# Tuning an antibody against a Burkholderia AlpA family protein

The target is an AlpA family phage regulatory protein from Burkholderia.

Target sequence: MSTTTERLLRLPTVLGMVGLGKTTIYDMMKEGSFPKPRRVRNLSLWAETEVQAWIRSITLRETSTAQ

Starting antibody Fv, with each chain numbered sequentially: VH: QVQLVQSGAEVKKPGSSVKVSCKASGGLFSYQIIGWVRQAPGQGLEWVGSVLALLDAVNYARKFQGRVTITADKSSNIAYMELTSLRFEDTAVYYCARVIVEPSQDPDDGSTLILDVWGQGTTVTVSS VL: QSALTQPPSASGSPGQSVTISCTGTYNDNERYLSVSWYQQHAGKVPKLMIFEDSRRASGVPDRFSGSKSGNTASLTVSGLQAEDEADYYCSSVAVVSRPIVFGGGTKLTVL

Structure prediction before any mutation:
Amino acid sequence: MSTTTERLLRLPTVLGMVGLGKTTIYDMMKEGSFPKPRRVRNLSLWAETEVQAWIRSITLRETSTAQ
Amino acid sequence: QVQLVQSGAEVKKPGSSVKVSCKASGGLFSYQIIGWVRQAPGQGLEWVGSVLALLDAVNYARKFQGRVTITADKSSNIAYMELTSLRFEDTAVYYCARVIVEPSQDPDDGSTLILDVWGQGTTVTVSS
Amino acid sequence: QSALTQPPSASGSPGQSVTISCTGTYNDNERYLSVSWYQQHAGKVPKLMIFEDSRRASGVPDRFSGSKSGNTASLTVSGLQAEDEADYYCSSVAVVSRPIVFGGGTKLTVL
Repeated sequence: MSTTTERLLRLPTVLGMVGLGKTTIYDMMKEGSFPKPRRVRNLSLWAETEVQAWIRSITLRETSTAQ
Repeated sequence: QVQLVQSGAEVKKPGSSVKVSCKASGGLFSYQIIGWVRQAPGQGLEWVGSVLALLDAVNYARKFQGRVTITADKSSNIAYMELTSLRFEDTAVYYCARVIVEPSQDPDDGSTLILDVWGQGTTVTVSS
Repeated sequence: QSALTQPPSASGSPGQSVTISCTGTYNDNERYLSVSWYQQHAGKVPKLMIFEDSRRASGVPDRFSGSKSGNTASLTVSGLQAEDEADYYCSSVAVVSRPIVFGGGTKLTVL
């Protein structure tokens, strides 16, 4: 998936990648269903690969929704 | 504090279906992943599948694909697991649990999943 | 078809240490992520003890420790007490098949 060094992402980029709103992401983090960011100084930063891993886990590439 | 409370015991005949419920309280149900695990008498734990209520996103273990349907009713905060074409070997305690997504060491491999809050279990007995 | 293999039983006397192993058995393409451990007393629901190979869940005594070396994870219970008598299950995510998998369980007896 990644072709280069790990990227740390700020919230707007994360929201764009997953297609969800800020409140939704924070509520999911609170309930344990979305990866938490790292704190670097005063910034919340997500690892790009962790967000991509979440997408792969949650999209359930199987045909289960066809049932 | 999240709590999961399951429906009562069921006795079913072979070939029929069972639908077990799991009511969540505490926390925000729409944003939770609810998983299902079963345990036959004297046996170990076995994954059945899960649902993320917000997106109706489901994951079924291959063993159960075609016989299991997992759903979530966001208005009542209840997740359901329905198992059809019941067999004697489906006799088990069925647990629901909240699934927590954790980082993995190798980010290309996907996320680690753990089960931190469990329902009390629902005994399903398949008998003639 | 790869499974997490645990010994069916383990035992120790009070105050001793016991280690329970969890080994991924392979065909060539399956790989497992971080290991979690669950404790289940007879007639009770499972309880999360260890996750991310070695991290203790909240409220779990530090005499429970986890480690992983190569393809084998280990749960060590030191200072064994009577209430540690239970079934213990390892669990992981199988990368290729991507479901949660459980080991077969280990019945720990305190002598």

All structures here are computed, and every verdict on binding comes from a prediction about the interface, not from a measurement.

## Design 1: H:L28→H

Replacing H:L28 with histidine is expected to enhance affinity. (H: and L: mark the antibody's heavy and light chains; residues without a prefix belong to the target.)

Position 28, in CDR-H1, rests against the target's E31 and hydrogen-bonds to it through its backbone, both before and after. The contacts therefore do not explain the gain, although a polar ring may suit this acidic neighborhood better than leucine does. H:H28 is carried forward.

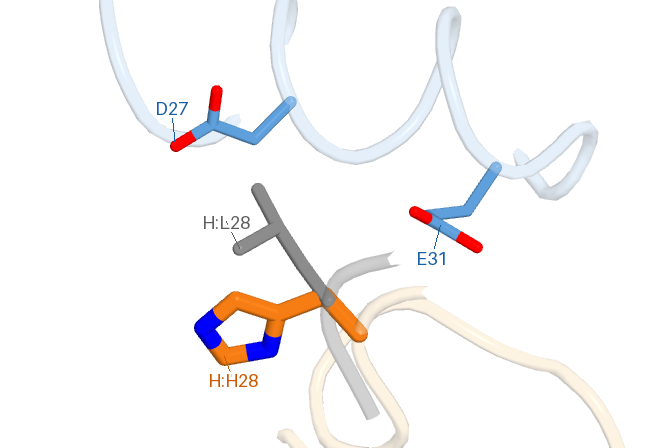
H:L28→H beside D27 and E31, with the old side chain in gray, the new one in orange and target residues in blue. The close-ups each come from a single predicted structure, whose polar contacts are dashed; the text follows the consensus of the predictions, so the two can differ.

## Design 2: H:I33→H

This CDR-H1 replacement leaves predicted affinity about level with the best design so far. Isoleucine lies against S33 and I58, whereas histidine only grazes S33. Contact with I58 passes from H:L52 to H:A57, and H:N59 and L:R98 lose their hydrogen bonds to S57. This edge of the interface seems able to rearrange at little cost. H:I33 stays.

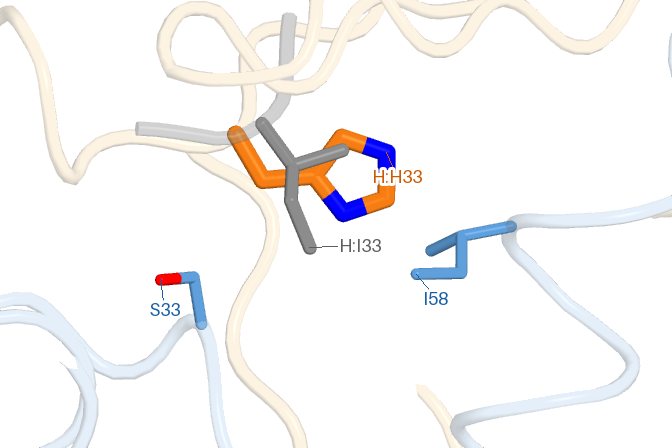
H:I33→H with the target's S33 and I58.

## Design 3: H:I100→M

Methionine at H:100 makes no clear difference in the prediction. Both side chains cover G32 from CDR-H3. Glycine has no side chain and leaves its backbone exposed, so either hydrophobic residue can plausibly lie across it. Isoleucine is retained.

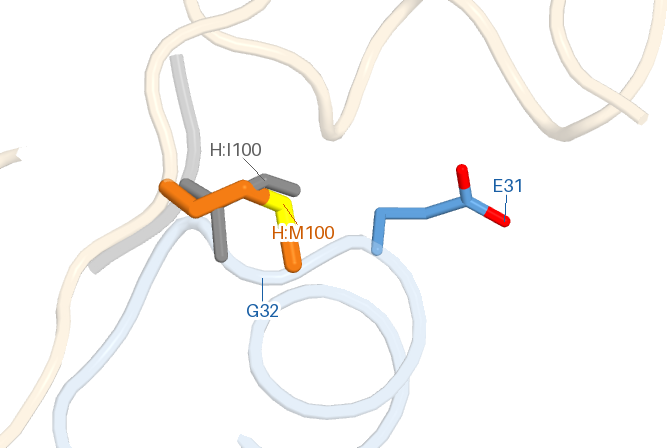
H:I100→M near the target's E31 and G32.

## Design 4: H:L113→V

Shortening H:L113 to valine is expected to reduce affinity. The leucine, in CDR-H3, only brushes S57. Valine meets L60, but the antibody shifts: H:I33 and H:L52 leave I58, and L:R98 loses its hydrogen bond to S57. The new hydrophobic contact apparently cannot make up for the altered seating, and leucine stays.

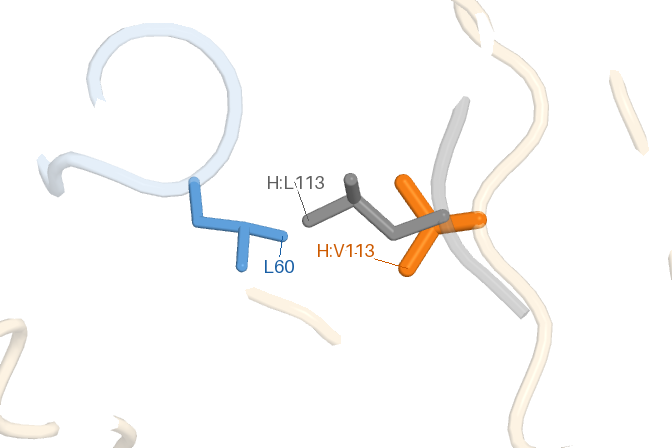
H:L113→V and the target's L60, with the old binder superimposed on the new pose.

## Design 5: H:H28→K

With lysine at H:28, the design comes out ahead in the prediction. The backbone hydrogen bond and the packing against E31 persist, and no salt bridge appears in this model. A likely explanation is that a full positive charge complements D27 and E31 even without direct pairing. That fits the progression from leucine through histidine to lysine. This becomes the best design so far.

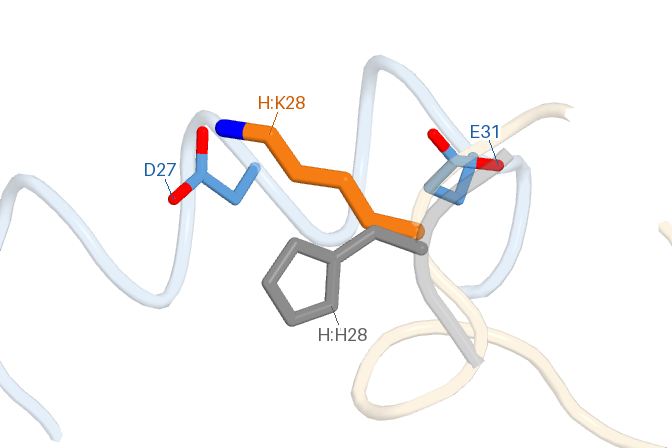
H:H28→K beside the target's D27 and E31.

## Design 6: H:Y31→H and H:N59→L

Together, these replacements leave expected affinity roughly unchanged. In CDR-H1, histidine keeps tyrosine's contacts with D27, M28 and E31 and its backbone hydrogen bond to S33, but no longer reaches T24. In CDR-H2, leucine trades asparagine's hydrogen bond to the S57 backbone for contact with L60.

Elsewhere, H:K28 meets D27, H:L54 meets M28 and H:L55 meets W54, while H:L52 leaves I58 and L:R98 loses its bond to S57. Gains and losses may cancel, and neither replacement is kept.

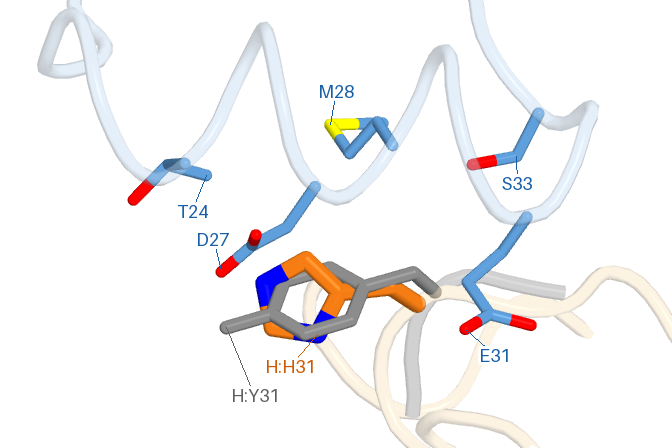
H:Y31→H among the target's T24, D27, M28, E31 and S33.

## Design 7: H:R98→H and L:R98→V

Exchanging both arginines puts the design behind in the prediction. H:R98, in CDR-H3, forms a salt bridge with E31; the shorter, mostly neutral histidine hydrogen-bonds to that residue's backbone instead. L:R98, in CDR-L3, touches and hydrogen-bonds to S57 while sitting near the like-charged R56; valine makes no lasting contact.

The lost salt bridge is a plausible cause, but the pair does not separate it from the light-chain change. Both arginines stay.

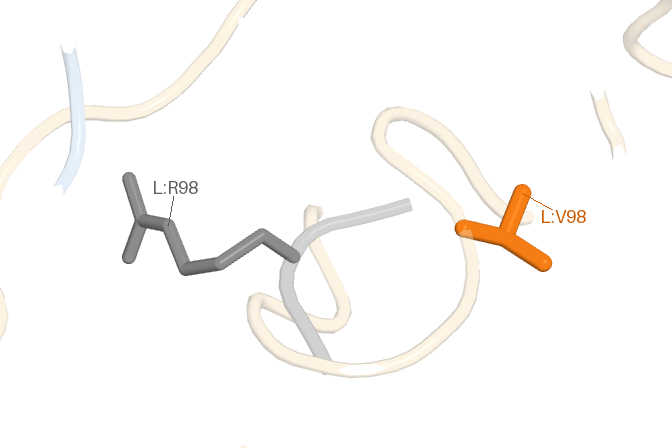
L:R98→V, with the old binder superimposed on the new pose and no target residue near enough to draw.

## Design 8: H:D108→H

Predicted affinity holds about steady when H:D108 becomes histidine. The aspartate, in CDR-H3, touches T4 and lies close to the similarly charged E6. Histidine rests against E6 instead. Removing a repulsion might seem helpful, but near the target's N-terminus, which may be mobile, this exchange brings no evident benefit. It is not adopted.

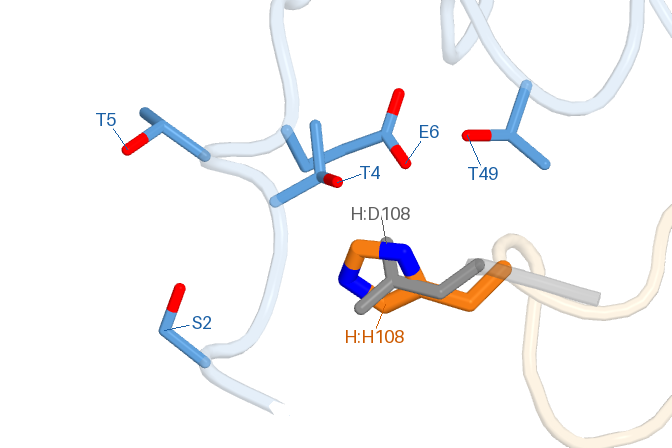
H:D108→H near the target's S2, T4, T5, E6 and T49.

## Design 9: H:Q32→D

An aspartate at H:32 is expected to reduce affinity sharply. Glutamine, in CDR-H1, lies against E31 and hydrogen-bonds to it. Aspartate puts a negative charge beside that glutamate instead, and H:K28 loses its backbone bond to E31 as well. Turning a hydrogen-bond partner into a repelling neighbor probably unsettles the loop's hold. Glutamine is retained.

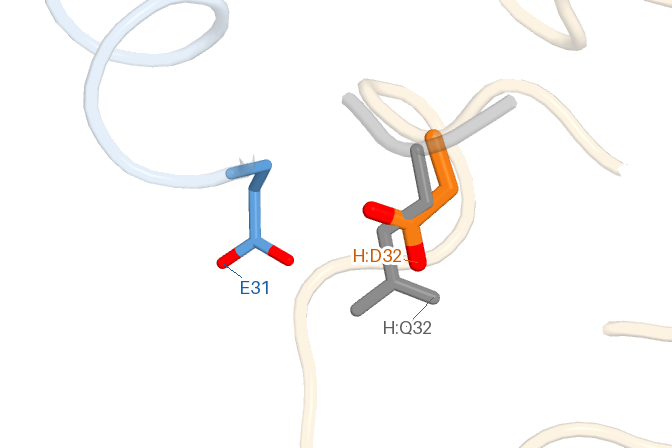
H:Q32→D next to the target's E31.

## Design 10: H:G27→F and H:S111→I

This pair falls far behind in the prediction. Beforehand, H:G27 in CDR-H1 skims E31, and H:S111 in CDR-H3 lightly touches P35, E50 and A53. Afterward, the antibody cannot be placed reliably, so there are no new contacts to interpret. Larger side chains may crowd the interface, or the loop may need glycine's flexibility, but neither replacement can be singled out. Both are dropped.

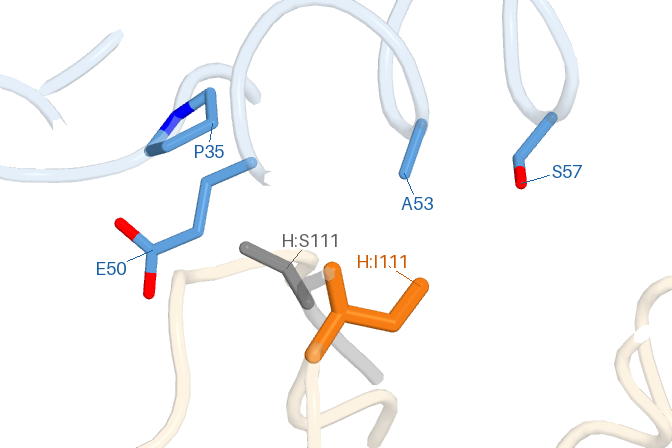
H:S111→I with the target's P35, E50, A53 and S57, the variant superimposed on the earlier design's pose.

## Design 11: H:S111→E

Glutamate at H:111 lowers predicted affinity. In place of serine's light contacts, it lies against W54 and hydrogen-bonds to that residue's backbone. Added contacts need not pay off: a larger side chain may fit this spot poorly, and a charged one must shed water near the acidic E50. Serine stays.

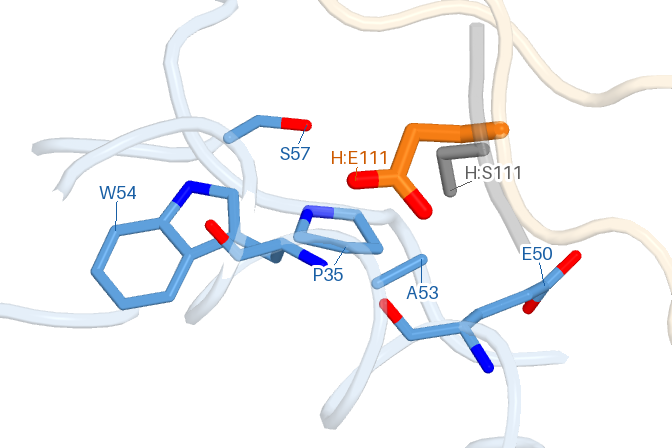
H:S111→E among the target's P35, E50, A53, W54 and S57.

## Design 12: L:R98→K

Although it preserves the charge, this replacement comes out behind in the prediction. Arginine contacts and hydrogen-bonds to S57, whereas lysine only grazes R56, and H:I33 also leaves I58. Arginine's longer reach and broad tip may suit this site better than lysine or the earlier valine. The hydrogen bond alone is an incomplete explanation, since designs 2 and 6 lose it without falling behind. Arginine is kept.

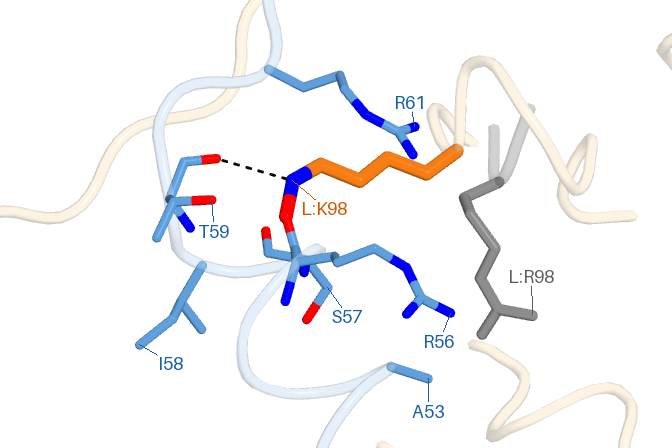
L:R98→K near the target's A53, R56, S57, I58, T59 and R61.

## Design 13: H:P107→D

Replacing H:P107 with aspartate is expected to reduce affinity. Proline, in CDR-H3, sits against R38 and E50. Aspartate gives up both and only brushes M1, without pairing with R38. Proline's rigid ring may hold the loop in a useful shape, and a negative charge may be unwelcome near E50. Proline stays.

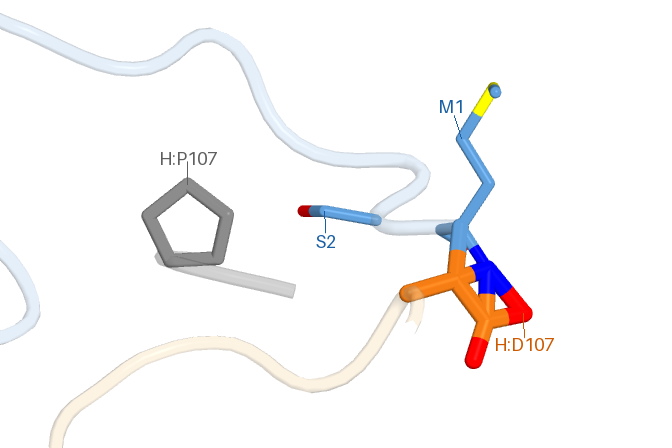
H:P107→D near the target's M1 and S2, with the old binder superimposed on the new pose.

## Design 14: H:V101→A

Trimming H:V101 to alanine causes a large drop in predicted affinity. Valine, in CDR-H3, forms a backbone-to-backbone hydrogen bond with G32 and nestles against S33, F34 and P35. With alanine, no dependable binding arrangement emerges. Alanine has the same backbone groups, so valine's branched side chain probably supplies the packing and shape that hold this segment in place. It is retained.

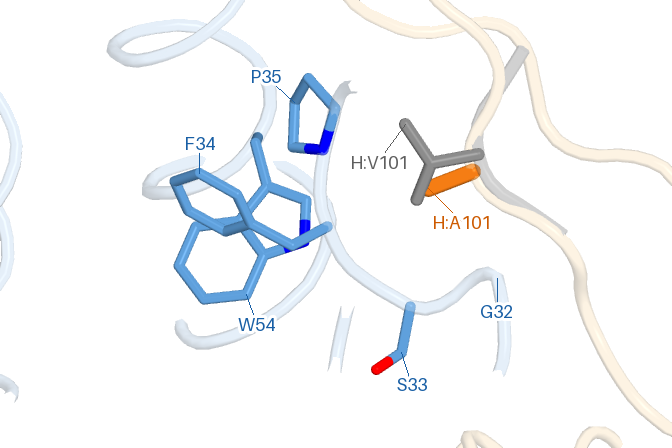
H:V101→A with the target's G32, S33, F34, P35 and W54.

## Design 15: H:L54→N

Asparagine at H:54 leaves the design far behind in the prediction. Both residues make only glancing contact with T24 and M28 from CDR-H2, yet the antibody's position shifts. The direct contacts do not explain so large a loss. Leucine may support the loop or provide a nonpolar surface near M28 that an amide cannot, and it stays.

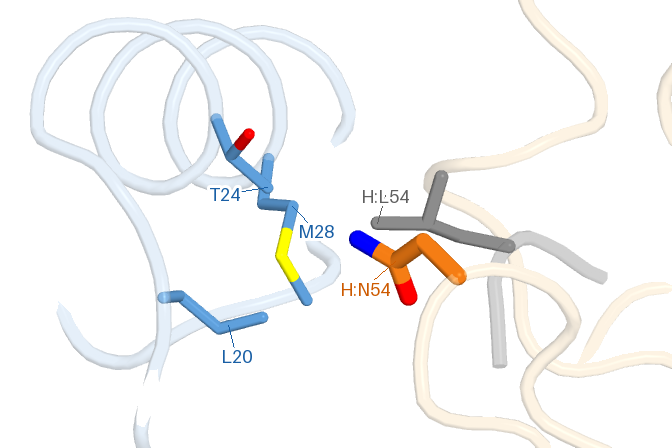
H:L54→N near the target's L20, T24 and M28.

## Design 16: H:Y31→F and H:D108→G

These replacements together are expected to enhance affinity. Phenylalanine keeps tyrosine's contacts with T24, D27, M28 and E31 and the backbone bond to S33, suggesting that the hydroxyl is dispensable. Glycine removes the negative charge near E6, leaves T4, and only skims E6 and T49. Meanwhile, H:I33 leaves I58, and L:R98 loses both its bond to S57 and its unfavorable closeness to R56.

A less polar ring or reduced repulsion could contribute, though removing the charge at H:108 did not help in design 8. Neither replacement is tested alone, so they share the credit and enter the best design so far together.

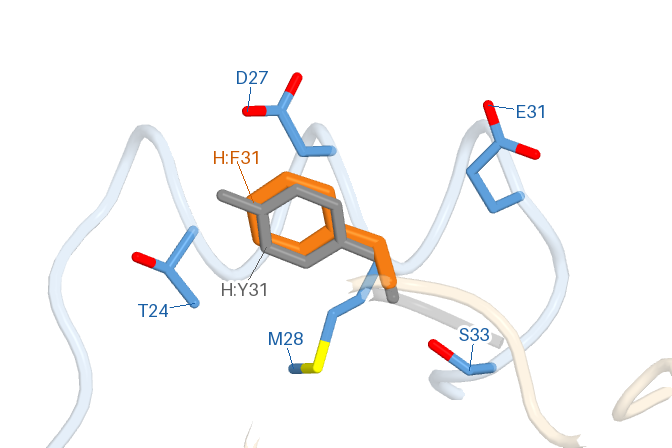
H:Y31→F among the target's T24, D27, M28, E31 and S33.

## Design 17: H:L54→D and H:S111→D

Introducing both aspartates reduces predicted affinity greatly. H:L54 lightly touches T24 and M28, and H:S111 lightly touches P35 and E50; once they are replaced, the complex has no trustworthy arrangement. Either change could be responsible, as the result echoes both the polar replacement at H:54 and the acidic one at H:111. Neither is kept.

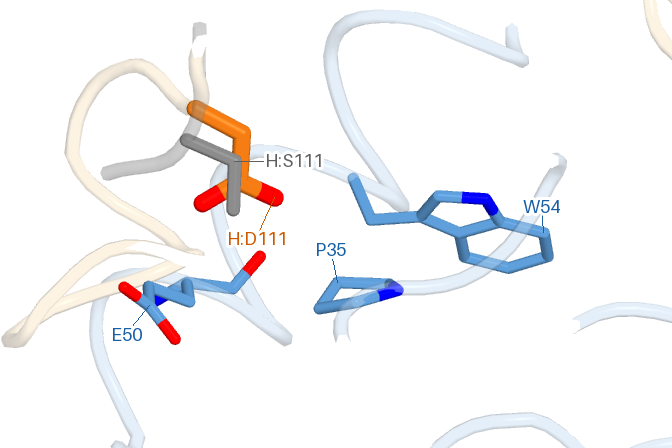
H:S111→D with the target's P35, E50 and W54, the variant superimposed on the earlier design's pose.

## The resulting antibody

Design 16 is the best overall, carrying H:L28→K, H:Y31→F and H:D108→G. It comes out far ahead of the starting antibody in the prediction, with moderate confidence in the modelled interface. In this model, H:K28 forms a salt bridge with D27, and H:E102 forms one with K36.

Final sequence: VH: QVQLVQSGAEVKKPGSSVKVSCKASGGKFSFQIIGWVRQAPGQGLEWVGSVLALLDAVNYARKFQGRVTITADKSSNIAYMELTSLRFEDTAVYYCARVIVEPSQDPGDGSTLILDVWGQGTTVTVSS VL: QSALTQPPSASGSPGQSVTISCTGTYNDNERYLSVSWYQQHAGKVPKLMIFEDSRRASGVPDRFSGSKSGNTASLTVSGLQAEDEADYYCSSVAVVSRPIVFGGGTKLTVL

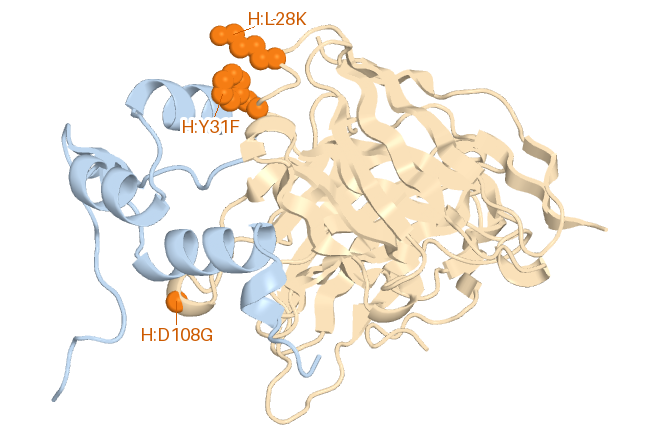
The final complex, with the target in pale blue, the binder in pale orange and side chains that differ from the start as orange spheres.

## What the predictions favor

Around the target's acidic D27 and E31, the predictions favor positive charges and hydrogen-bond donors: lysine at H:28, glutamine at H:32 and probably arginine at H:98. An aromatic ring at H:31 covers T24, D27, M28 and E31, with phenylalanine favored in combination with glycine at H:108.

The stretch from G32 to P35 calls for close hydrophobic packing and a backbone hydrogen bond, supplied by valine at H:101, with isoleucine or methionine beside it at H:100. Contacts around S57 and I58 are more negotiable, though arginine is preferred at L:98.

The predictions also favor keeping leucine at H:54 and H:113, proline at H:107 and a small serine at H:111, even where direct contact is light. They argue against acidic side chains facing E31 or near E50, polar replacements at H:54, and trimming H:V101.